Swapping side chains in a nanobody against a MarR regulator

The target is a MarR-family DNA-binding transcriptional regulator from Lentzea.

Target sequence: MDAGELGLRYLTTSARIRRTVDERMAASGVSLARTKILQVLAGLGPVKQTRLATELGMAARSITQAVEAMERDGLVKRSSDAADKRAKVVSATPAGLAALTAGEASGDAVLRSIFERLGPARLEALDEILEVLGEHD

Starting nanobody, numbered sequentially rather than by an antibody scheme: QLQLVESGGGLVQAGGSLRLSCTASGSTFVMGWFRQGPGKEREFVAVISANGATTYYVDSVKGRFTISRDNAKNTLYLQMNSLKSEDTAVYYCAAGLRGKLLNVYWGKGTRVTVSS

Co-folded model of the target and the binder:
Amino acid sequence: MDAGELGLRYLTTSARIRRTVDERMAASGVSLARTKILQVLAGLGPVKQTRLATELGMAARSITQAVEAMERDGLVKRSSDAADKRAKVVSATPAGLAALTAGEASGDAVLRSIFERLGPARLEALDEILEVLGEHD
Amino acid sequence: QLQLVESGGGLVQAGGSLRLSCTASGSTFVMGWFRQGPGKEREFVAVISANGATTYYVDSVKGRFTISRDNAKNTLYLQMNSLKSEDTAVYYCAAGLRGKLLNVYWGKGTRVTVSS
Repeated sequence: MDAGELGLRYLTTSARIRRTVDERMAASGVSLARTKILQVLAGLGPVKQTRLATELGMAARSITQAVEAMERDGLVKRSSDAADKRAKVVSATPAGLAALTAGEASGDAVLRSIFERLGPARLEALDEILEVLGEHD
Repeated sequence: QLQLVESGGGLVQAGGSLRLSCTASGSTFVMGWFRQGPGKEREFVAVISANGATTYYVDSVKGRFTISRDNAKNTLYLQMNSLKSEDTAVYYCAAGLRGKLLNVYWGKGTRVTVSS
């Protein structure tokens, strides 16, 4: 088994798993991207949209598009900052909090469904492999 | 590892009340209740923010169920009033941790049976 070829298969398989998680979460109404935004908001409370972009490592345009869509869907609310009226402050709504919880539960269920098929021995082996691979992060 | 232990389930007649509790082994973030009825998938019931100020309920329990938390005791509650046979399920406590995406901790569940 060539190590480089196996590494490429690992990256490809990881991307497919992430896409599966995204698709199944979206089918229940909350994408992985929206869940990430809601988690940051739930943790930090109301924050400037620029701070939200920094926390998520997202471009300003991408965060703006996502927040606008989520506001339209009732998951977040924007208001003007008292100290700087050009700055938008974003917070999660009660419906957004529910969406966060449902999204995390859905994502957890999908990950469990994918990985439980390995069985205990393979799960232990994978855990060891991932630890070795992660030592250089 | 965060552990969640539910209690308070049991058998109750329709129209009755139960109070569920969930004690966490440490500090938690957003917490919620889910339930799984016979032959059904696990469904959302209620959620409460970390500081307890914001709550949300699935429509079918709104006005009948009240979620609350006591952060000093690391305990989540669900007061269930006007119980219906449709509320028969295993009730699960769920908790997230601050800054941990998709890292949800679950209790083992407590059974609620509502007899007609």

All structures and changes in binding described here come from computation, not from experiment.

Step 1. What follows from Ala50→Gly in the binder's CDR2 loop together with Leu101→Ile in CDR3? Ala50 has no lasting target contact, while Leu101 rests against target Thr35, Lys36 and Gln39 and makes a backbone hydrogen bond to Gln39.

Prediction: The variant ranks worse, so the starting design remains the parent, the design on which further swaps are made. No reliable binding pose emerges. Isoleucine's branch near the backbone may fit poorly, or glycine may loosen CDR2.

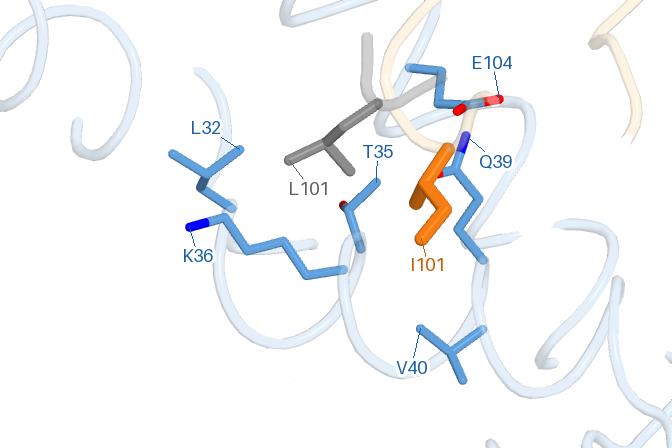
Leu101→Ile overlaid on the parent's pose, with the old side chain gray, the new one orange and target residues, including Thr35, Lys36 and Gln39, blue. Dashes in these pictures mark polar contacts in a single prediction; the text counts only contacts that most of the models share.

Step 2. How does the binder fare with Lys100→Thr and Leu101→Thr? Both original residues make backbone hydrogen bonds to target Gln39, and Leu101 also lies against target Thr35 and Lys36.

Prediction: The pair is predicted to weaken binding and is dropped. Its contacts are uncertain, but threonine is short and partly polar, so it may cover this helix less well than leucine. Either swap could be responsible.

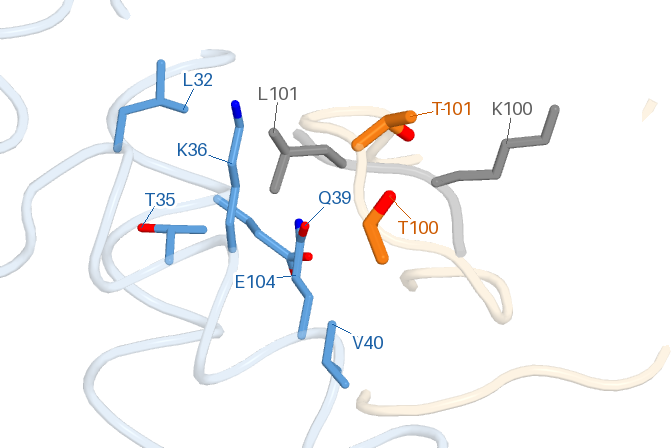
Lys100→Thr and Leu101→Thr beside target Thr35, Lys36 and Gln39.

Step 3. What if CDR3 takes two aromatic rings, through Leu101→Phe and Leu102→Phe? Leu101 meets target Thr35, Lys36 and Gln39, while Leu102 sits among target Met25, Leu32, Gly107 and Leu111.

Prediction: This design ranks lower, and the parent stays. It cannot be placed on the target with confidence. The hydrophobic patch around position 102 may lack room for a ring, or adjacent rings may crowd each other.

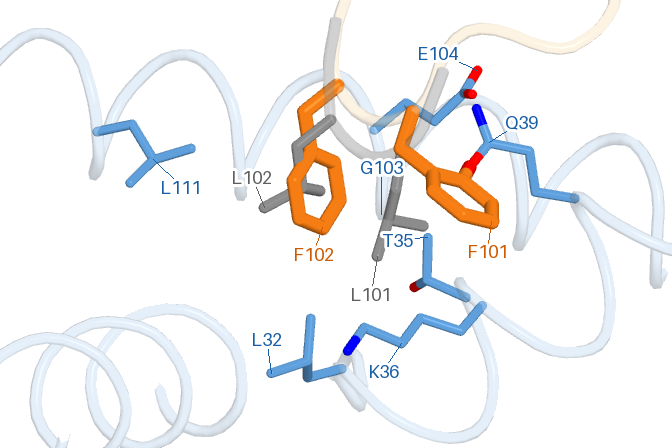
Leu101→Phe and Leu102→Phe with target Leu32, Lys36, Gln39 and Leu111.

Step 4. Binder Val104, further along CDR3, leans on target Glu104. What does Val104→Thr do?

Prediction: It brings a predicted loss, so valine stays. No dependable pose is found. Threonine has nearly the same shape but trades a methyl for a hydroxyl, which suggests that nonpolar contact with the glutamate's carbon chain matters here.

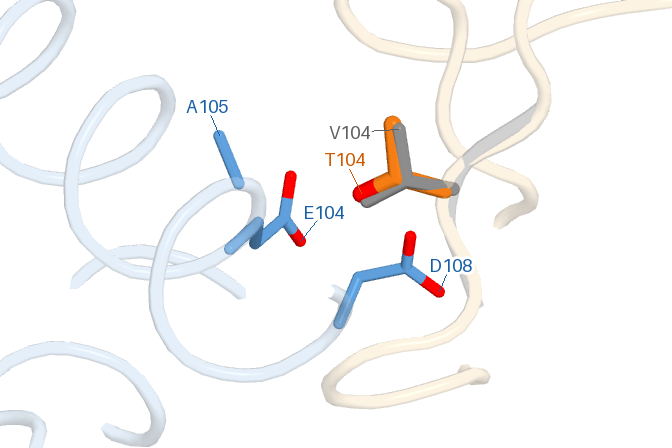
Val104→Thr near target Glu104, Ala105 and Asp108.

Step 5. What comes of Phe29→Trp in CDR1 plus Asn103→His in CDR3? Phe29 touches target Ala42 and Gly43, and Asn103 has no consistent partner on the target.

Prediction: The variant ranks better and becomes the parent. Trp29 spreads over target Gln39, Val40, Gly43 and Leu44, while His103 makes no regular contact. Elsewhere, binder Ala50 gains a backbone hydrogen bond with target Ala42, and binder Phe44 and Val47 leave target Ala98. The broader ring plausibly helps by covering more of the helix end, though neither swap is tested alone.

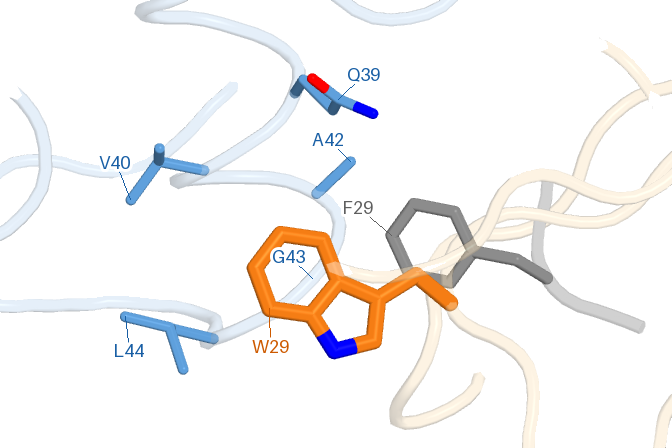
Phe29→Trp with target Gln39, Val40, Ala42, Gly43 and Leu44.

Step 6. Trp29 now covers target Gln39, Val40, Gly43 and Leu44, and Thr54 in CDR2 meets target Pro94 and Leu97. Where do Trp29→Asn and Thr54→Trp leave the design?

Prediction: It ranks far worse, and both swaps are discarded. No trustworthy pose shows why. Asparagine probably gives up much of the ring's nonpolar contact, and tryptophan may be too bulky at position 54.

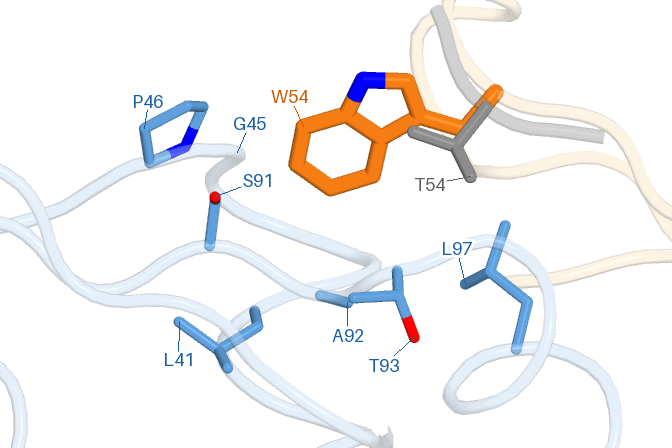
Thr54→Trp amid target Leu41, Pro46, Ala92 and Leu97.

Step 7. What about Thr54→Ser alone, which removes a methyl group from the binder residue touching target Pro94 and Leu97?

Prediction: The predicted loss is large, and threonine is retained. The binder's placement becomes uncertain. That methyl may supply useful nonpolar contact, or threonine's branching may steady the local backbone.

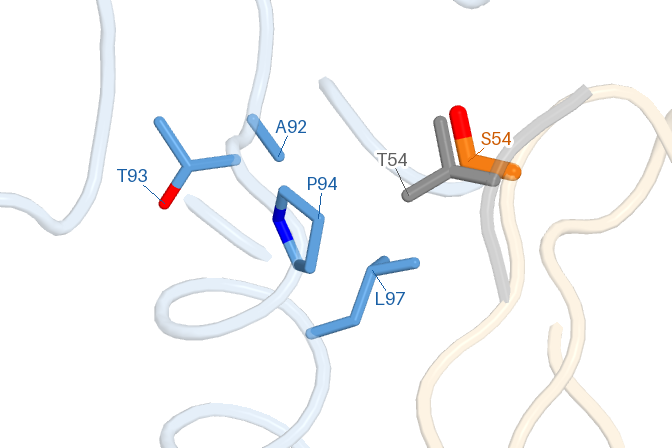
Thr54→Ser next to target Ala92, Thr93, Pro94 and Leu97.

Step 8. Binder Ile48, at the base of CDR2, only grazes target Leu97. How does Ile48→Phe compare with the parent?

Prediction: It ranks much lower and is set aside, with no convincing pose. So faint a contact does not explain the result. The ring might instead disturb the nanobody's own packing beneath the loop.

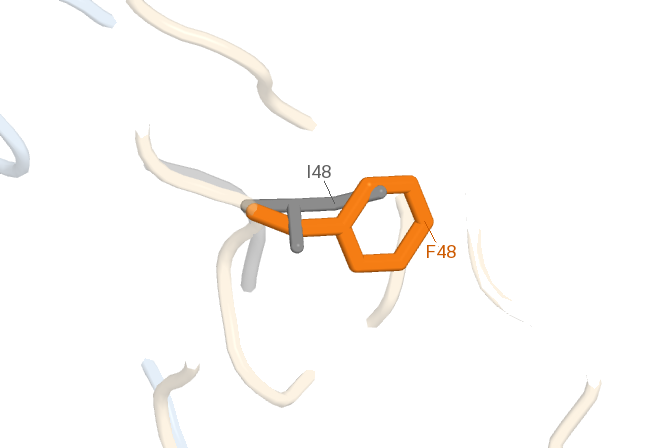
Ile48→Phe overlaid on the parent's pose, with no target residue near enough to draw.

Step 9. In this parent, Arg98 of CDR3 forms a salt bridge with target Glu55 and lies near the like charge of target Arg51. What is the effect of Arg98→Lys?

Prediction: The variant is expected to be a weaker binder, so arginine stays. Lys98 holds no steady contact with the target. Positive charge alone seems insufficient, perhaps because arginine reaches farther and offers more ways to form hydrogen bonds.

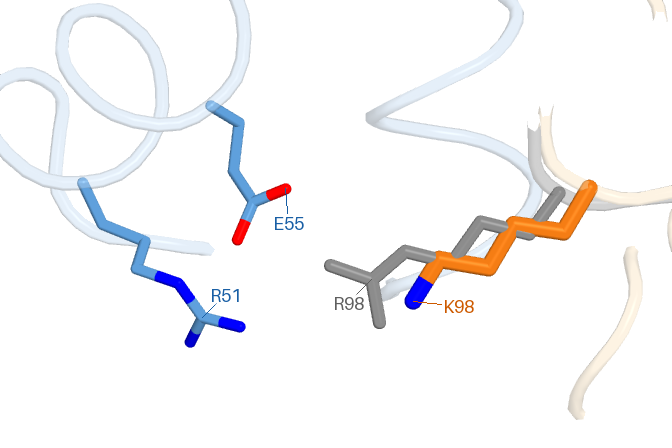
Arg98→Lys with target Arg51 and Glu55.

Step 10. What happens when Trp29→Tyr changes the binder ring that lies over target Gln39, Val40, Gly43 and Leu44?

Prediction: The swap is predicted to weaken binding greatly and is not kept. Its contacts cannot be assigned reliably. Tyrosine offers less ring surface, but phenylalanine supports a pose in the starting design, so the hydroxyl may also be poorly accommodated.

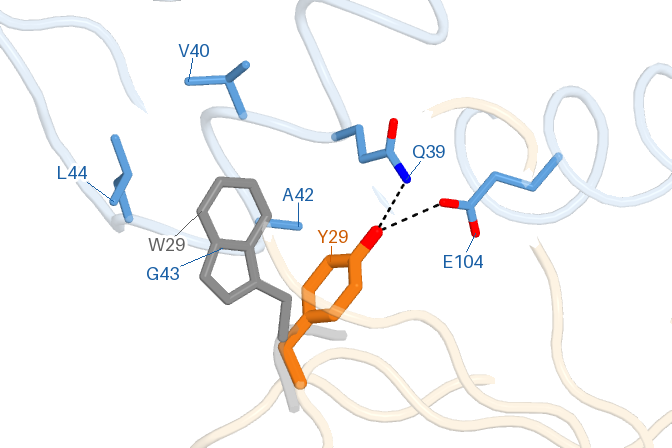
Trp29→Tyr beside target Gln39, Val40, Gly43 and Leu44.

Step 11. Binder Ser49 in CDR2 sits against target Ala42 and Leu97, and binder Val104 against target Glu104. How do the charged swaps Ser49→Glu and Val104→Lys fare?

Prediction: Together they rank far worse, leaving the parent unchanged. No clear binding arrangement emerges. Lysine might seem suited to a neighboring glutamate, but any attraction may be outweighed by losing valine's compact contact or by burying Glu49 against nonpolar residues.

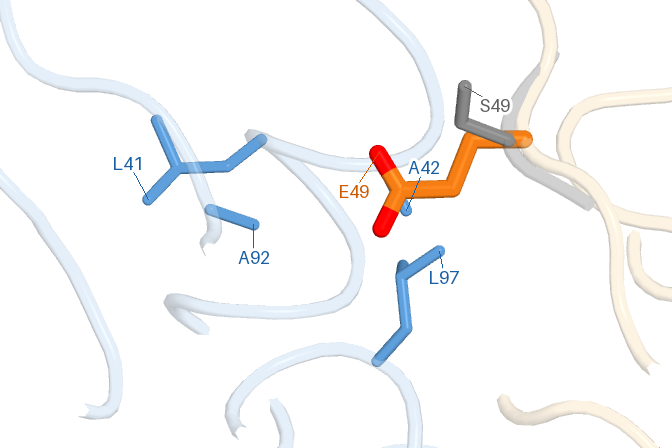
Ser49→Glu overlaid on the parent's pose, near target Leu41, Ala42, Ala92 and Leu97.

Step 12. What does Ser49→Ile do alone, putting a hydrophobic side chain where the binder's serine meets target Ala42 and Leu97?

Prediction: A much weaker binder is expected, and the swap is dropped. The pose is unresolved. Nonpolar neighbors do not guarantee space, and isoleucine's bulk close to the backbone may not fit.

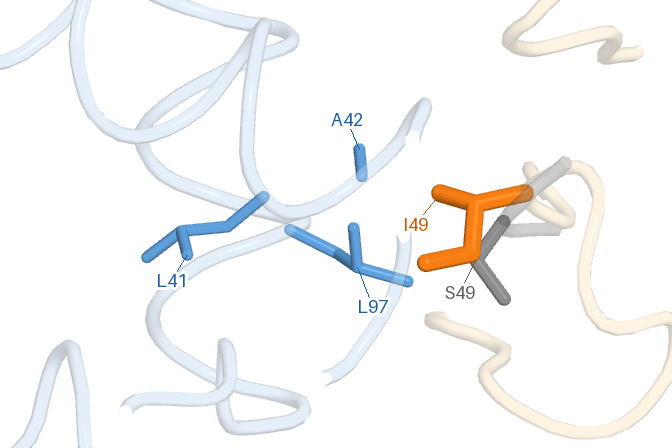
Ser49→Ile overlaid on the parent's pose, with target Leu41, Ala42 and Leu97.

Step 13. Binder Leu101 still lies along target Thr35, Lys36 and Gln39. What results from Leu101→Phe by itself?

Prediction: This is a predicted gain, and the variant becomes the parent. Phe101 touches target Lys36, Gln39, Val40 and Leu56, and binder Lys100 regains its backbone hydrogen bond to target Gln39. The ring probably covers more surface than leucine. That casts suspicion on Leu102→Phe in step 3, although the parent there is different.

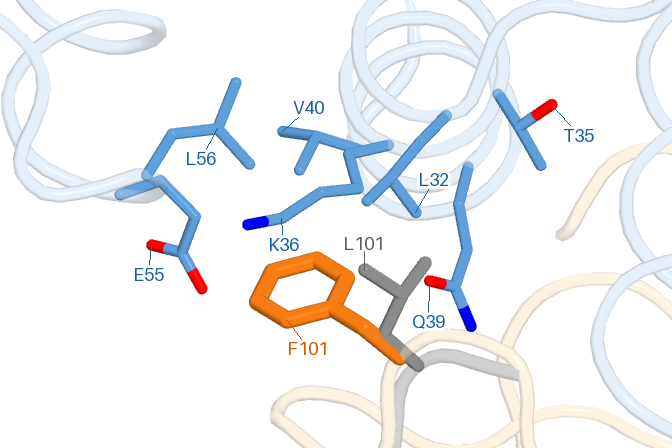
Leu101→Phe among target Thr35, Lys36, Gln39, Val40 and Leu56.

Step 14. How does the design respond to Ser49→Asn with Gly96→Leu? Ser49 now contacts target Ala42, while Gly96, near the start of CDR3, has no persistent target contact.

Prediction: It ranks higher, and both swaps pass into the new parent. Leu96 reaches target Leu100 and Glu104, whereas Asn49 merely brushes target Leu97. The pose shifts: binder Val30 and Phe34 pick up target Leu97 and Ala105 respectively, and Trp29 trades target Val40, Leu44 and Glu55 for Ala42. Leucine may fill a gap left by glycine, but the contributions of the two swaps are not separated.

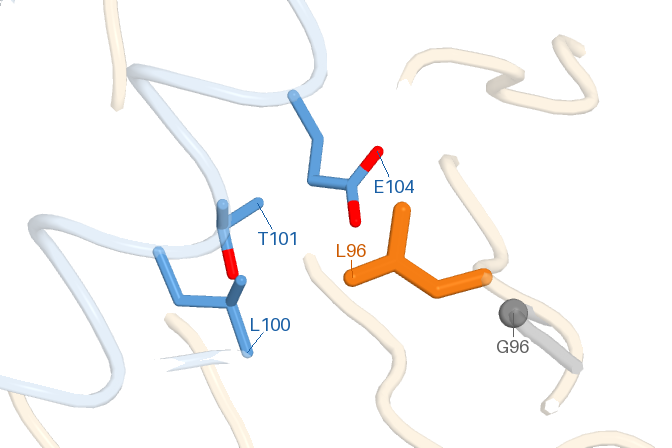
Gly96→Leu facing target Leu100, Thr101 and Glu104.

Step 15. In the shifted pose, binder Trp29 rests on target Gln39, Ala42 and Gly43. What does Trp29→Val bring?

Prediction: A large predicted loss follows, so tryptophan stays. Val29 keeps target Ala42 and Gly43 but misses Gln39. CDR2 gains contacts nearby, yet binder Arg98 loses its hydrogen bond to the backbone of target Gly43, and Phe101 parts from target Leu32. The large ring may both cover the helix and help position CDR3.

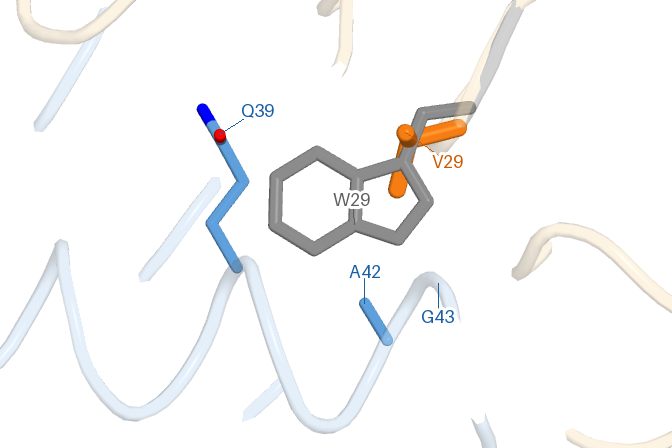
Trp29→Val with the parent overlaid on the variant's pose, beside target Gln39, Ala42 and Gly43.

Step 16. Binder Leu96 lies against target Leu100 and Glu104. What is the outcome of Leu96→Asn, a polar replacement of similar size?

Prediction: The variant ranks far lower and is not carried forward. Asn96 forms a hydrogen bond to target Glu104 but loses leucine's packing. Other contacts rearrange, with binder Phe44 and Val47 leaving target Ala98. The hydrogen bond apparently cannot repay the lost nonpolar contact, perhaps because water already satisfies both partners.

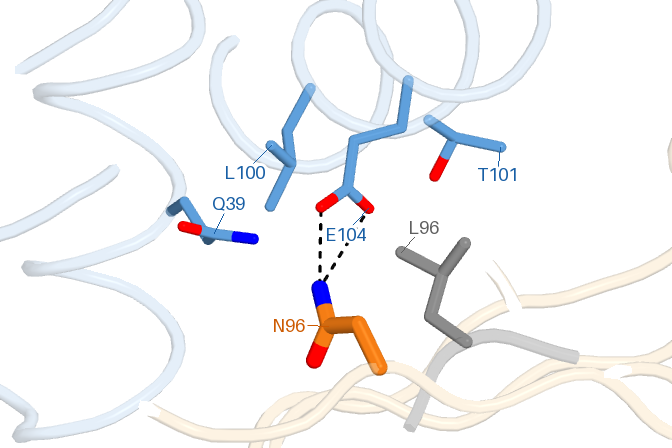
Leu96→Asn with target Gln39, Leu100, Thr101 and Glu104.

Step 17. What do Leu102→Asp and Val104→Asn do to the binder? Leu102 nestles among target Met25, Leu32, Gly107 and Leu111, and Val104 meets target Glu104 and Asp108. Their backbones form hydrogen bonds to target Glu104 and Arg112 respectively.

Prediction: The pair is predicted to weaken binding sharply, and the parent stands. No credible pose is obtained. Burying aspartate's charge in a hydrophobic patch is probably costly, and asparagine may share threonine's apparent drawback at position 104.

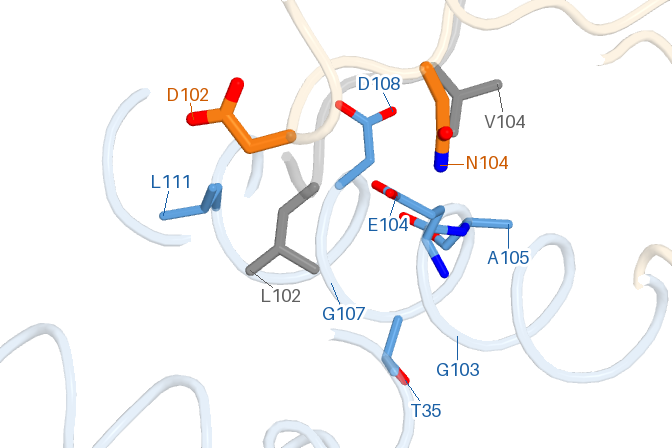
Leu102→Asp and Val104→Asn overlaid on the parent's pose, near target Glu104, Gly107, Asp108 and Leu111.

The best design overall comes from step 14 and carries Phe29→Trp, Ser49→Asn, Gly96→Leu, Leu101→Phe and Asn103→His. It ranks far better than the start, and its interface is modelled with confidence.

Final sequence: QLQLVESGGGLVQAGGSLRLSCTASGSTWVMGWFRQGPGKEREFVAVINANGATTYYVDSVKGRFTISRDNAKNTLYLQMNSLKSEDTAVYYCAALLRGKFLHVYWGKGTRVTVSS

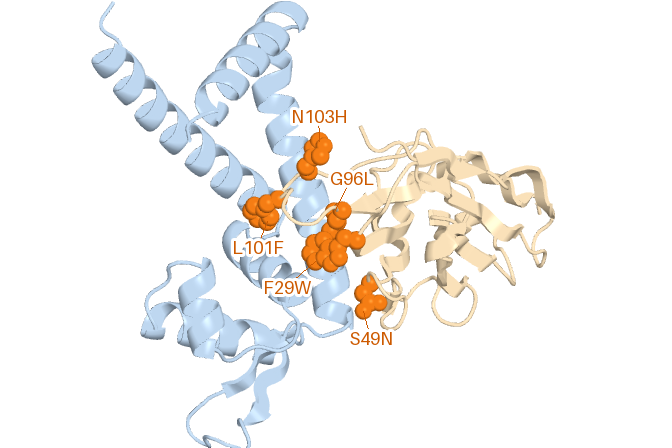
The whole final complex, with the target pale blue, the binder pale orange and side chains that differ from the start as orange spheres.

Against this target, the predictions favor well-fitted nonpolar side chains laid across its helices. Near target Lys36 to Gly43, they favor aromatic rings: tryptophan at binder position 29 and phenylalanine at 101. Aliphatic residues suit the adjoining surface, with binder Leu96 against target Leu100, Leu102 among target Met25, Leu32 and Leu111, and Val104 beside target Glu104.

Arginine is preferred to lysine at binder position 98, and threonine to serine at 54. Backbone hydrogen bonds from binder positions 102 to 104 reach target Glu104 and Arg112. Binder Val30, Phe34, Phe44, Val47, Tyr56 and Trp106 complete the modelled interface along target Pro94 to Ala105, though no swap tests them. The separate value of Asn49 and His103 is unknown.

In the binder, the predictions argue against smaller side chains at 29, polar ones at 96 or 104, phenylalanine at 48 and isoleucine at 49. Less certainly, because the evidence comes from paired swaps, they also disfavor a ring or a negative charge at 102.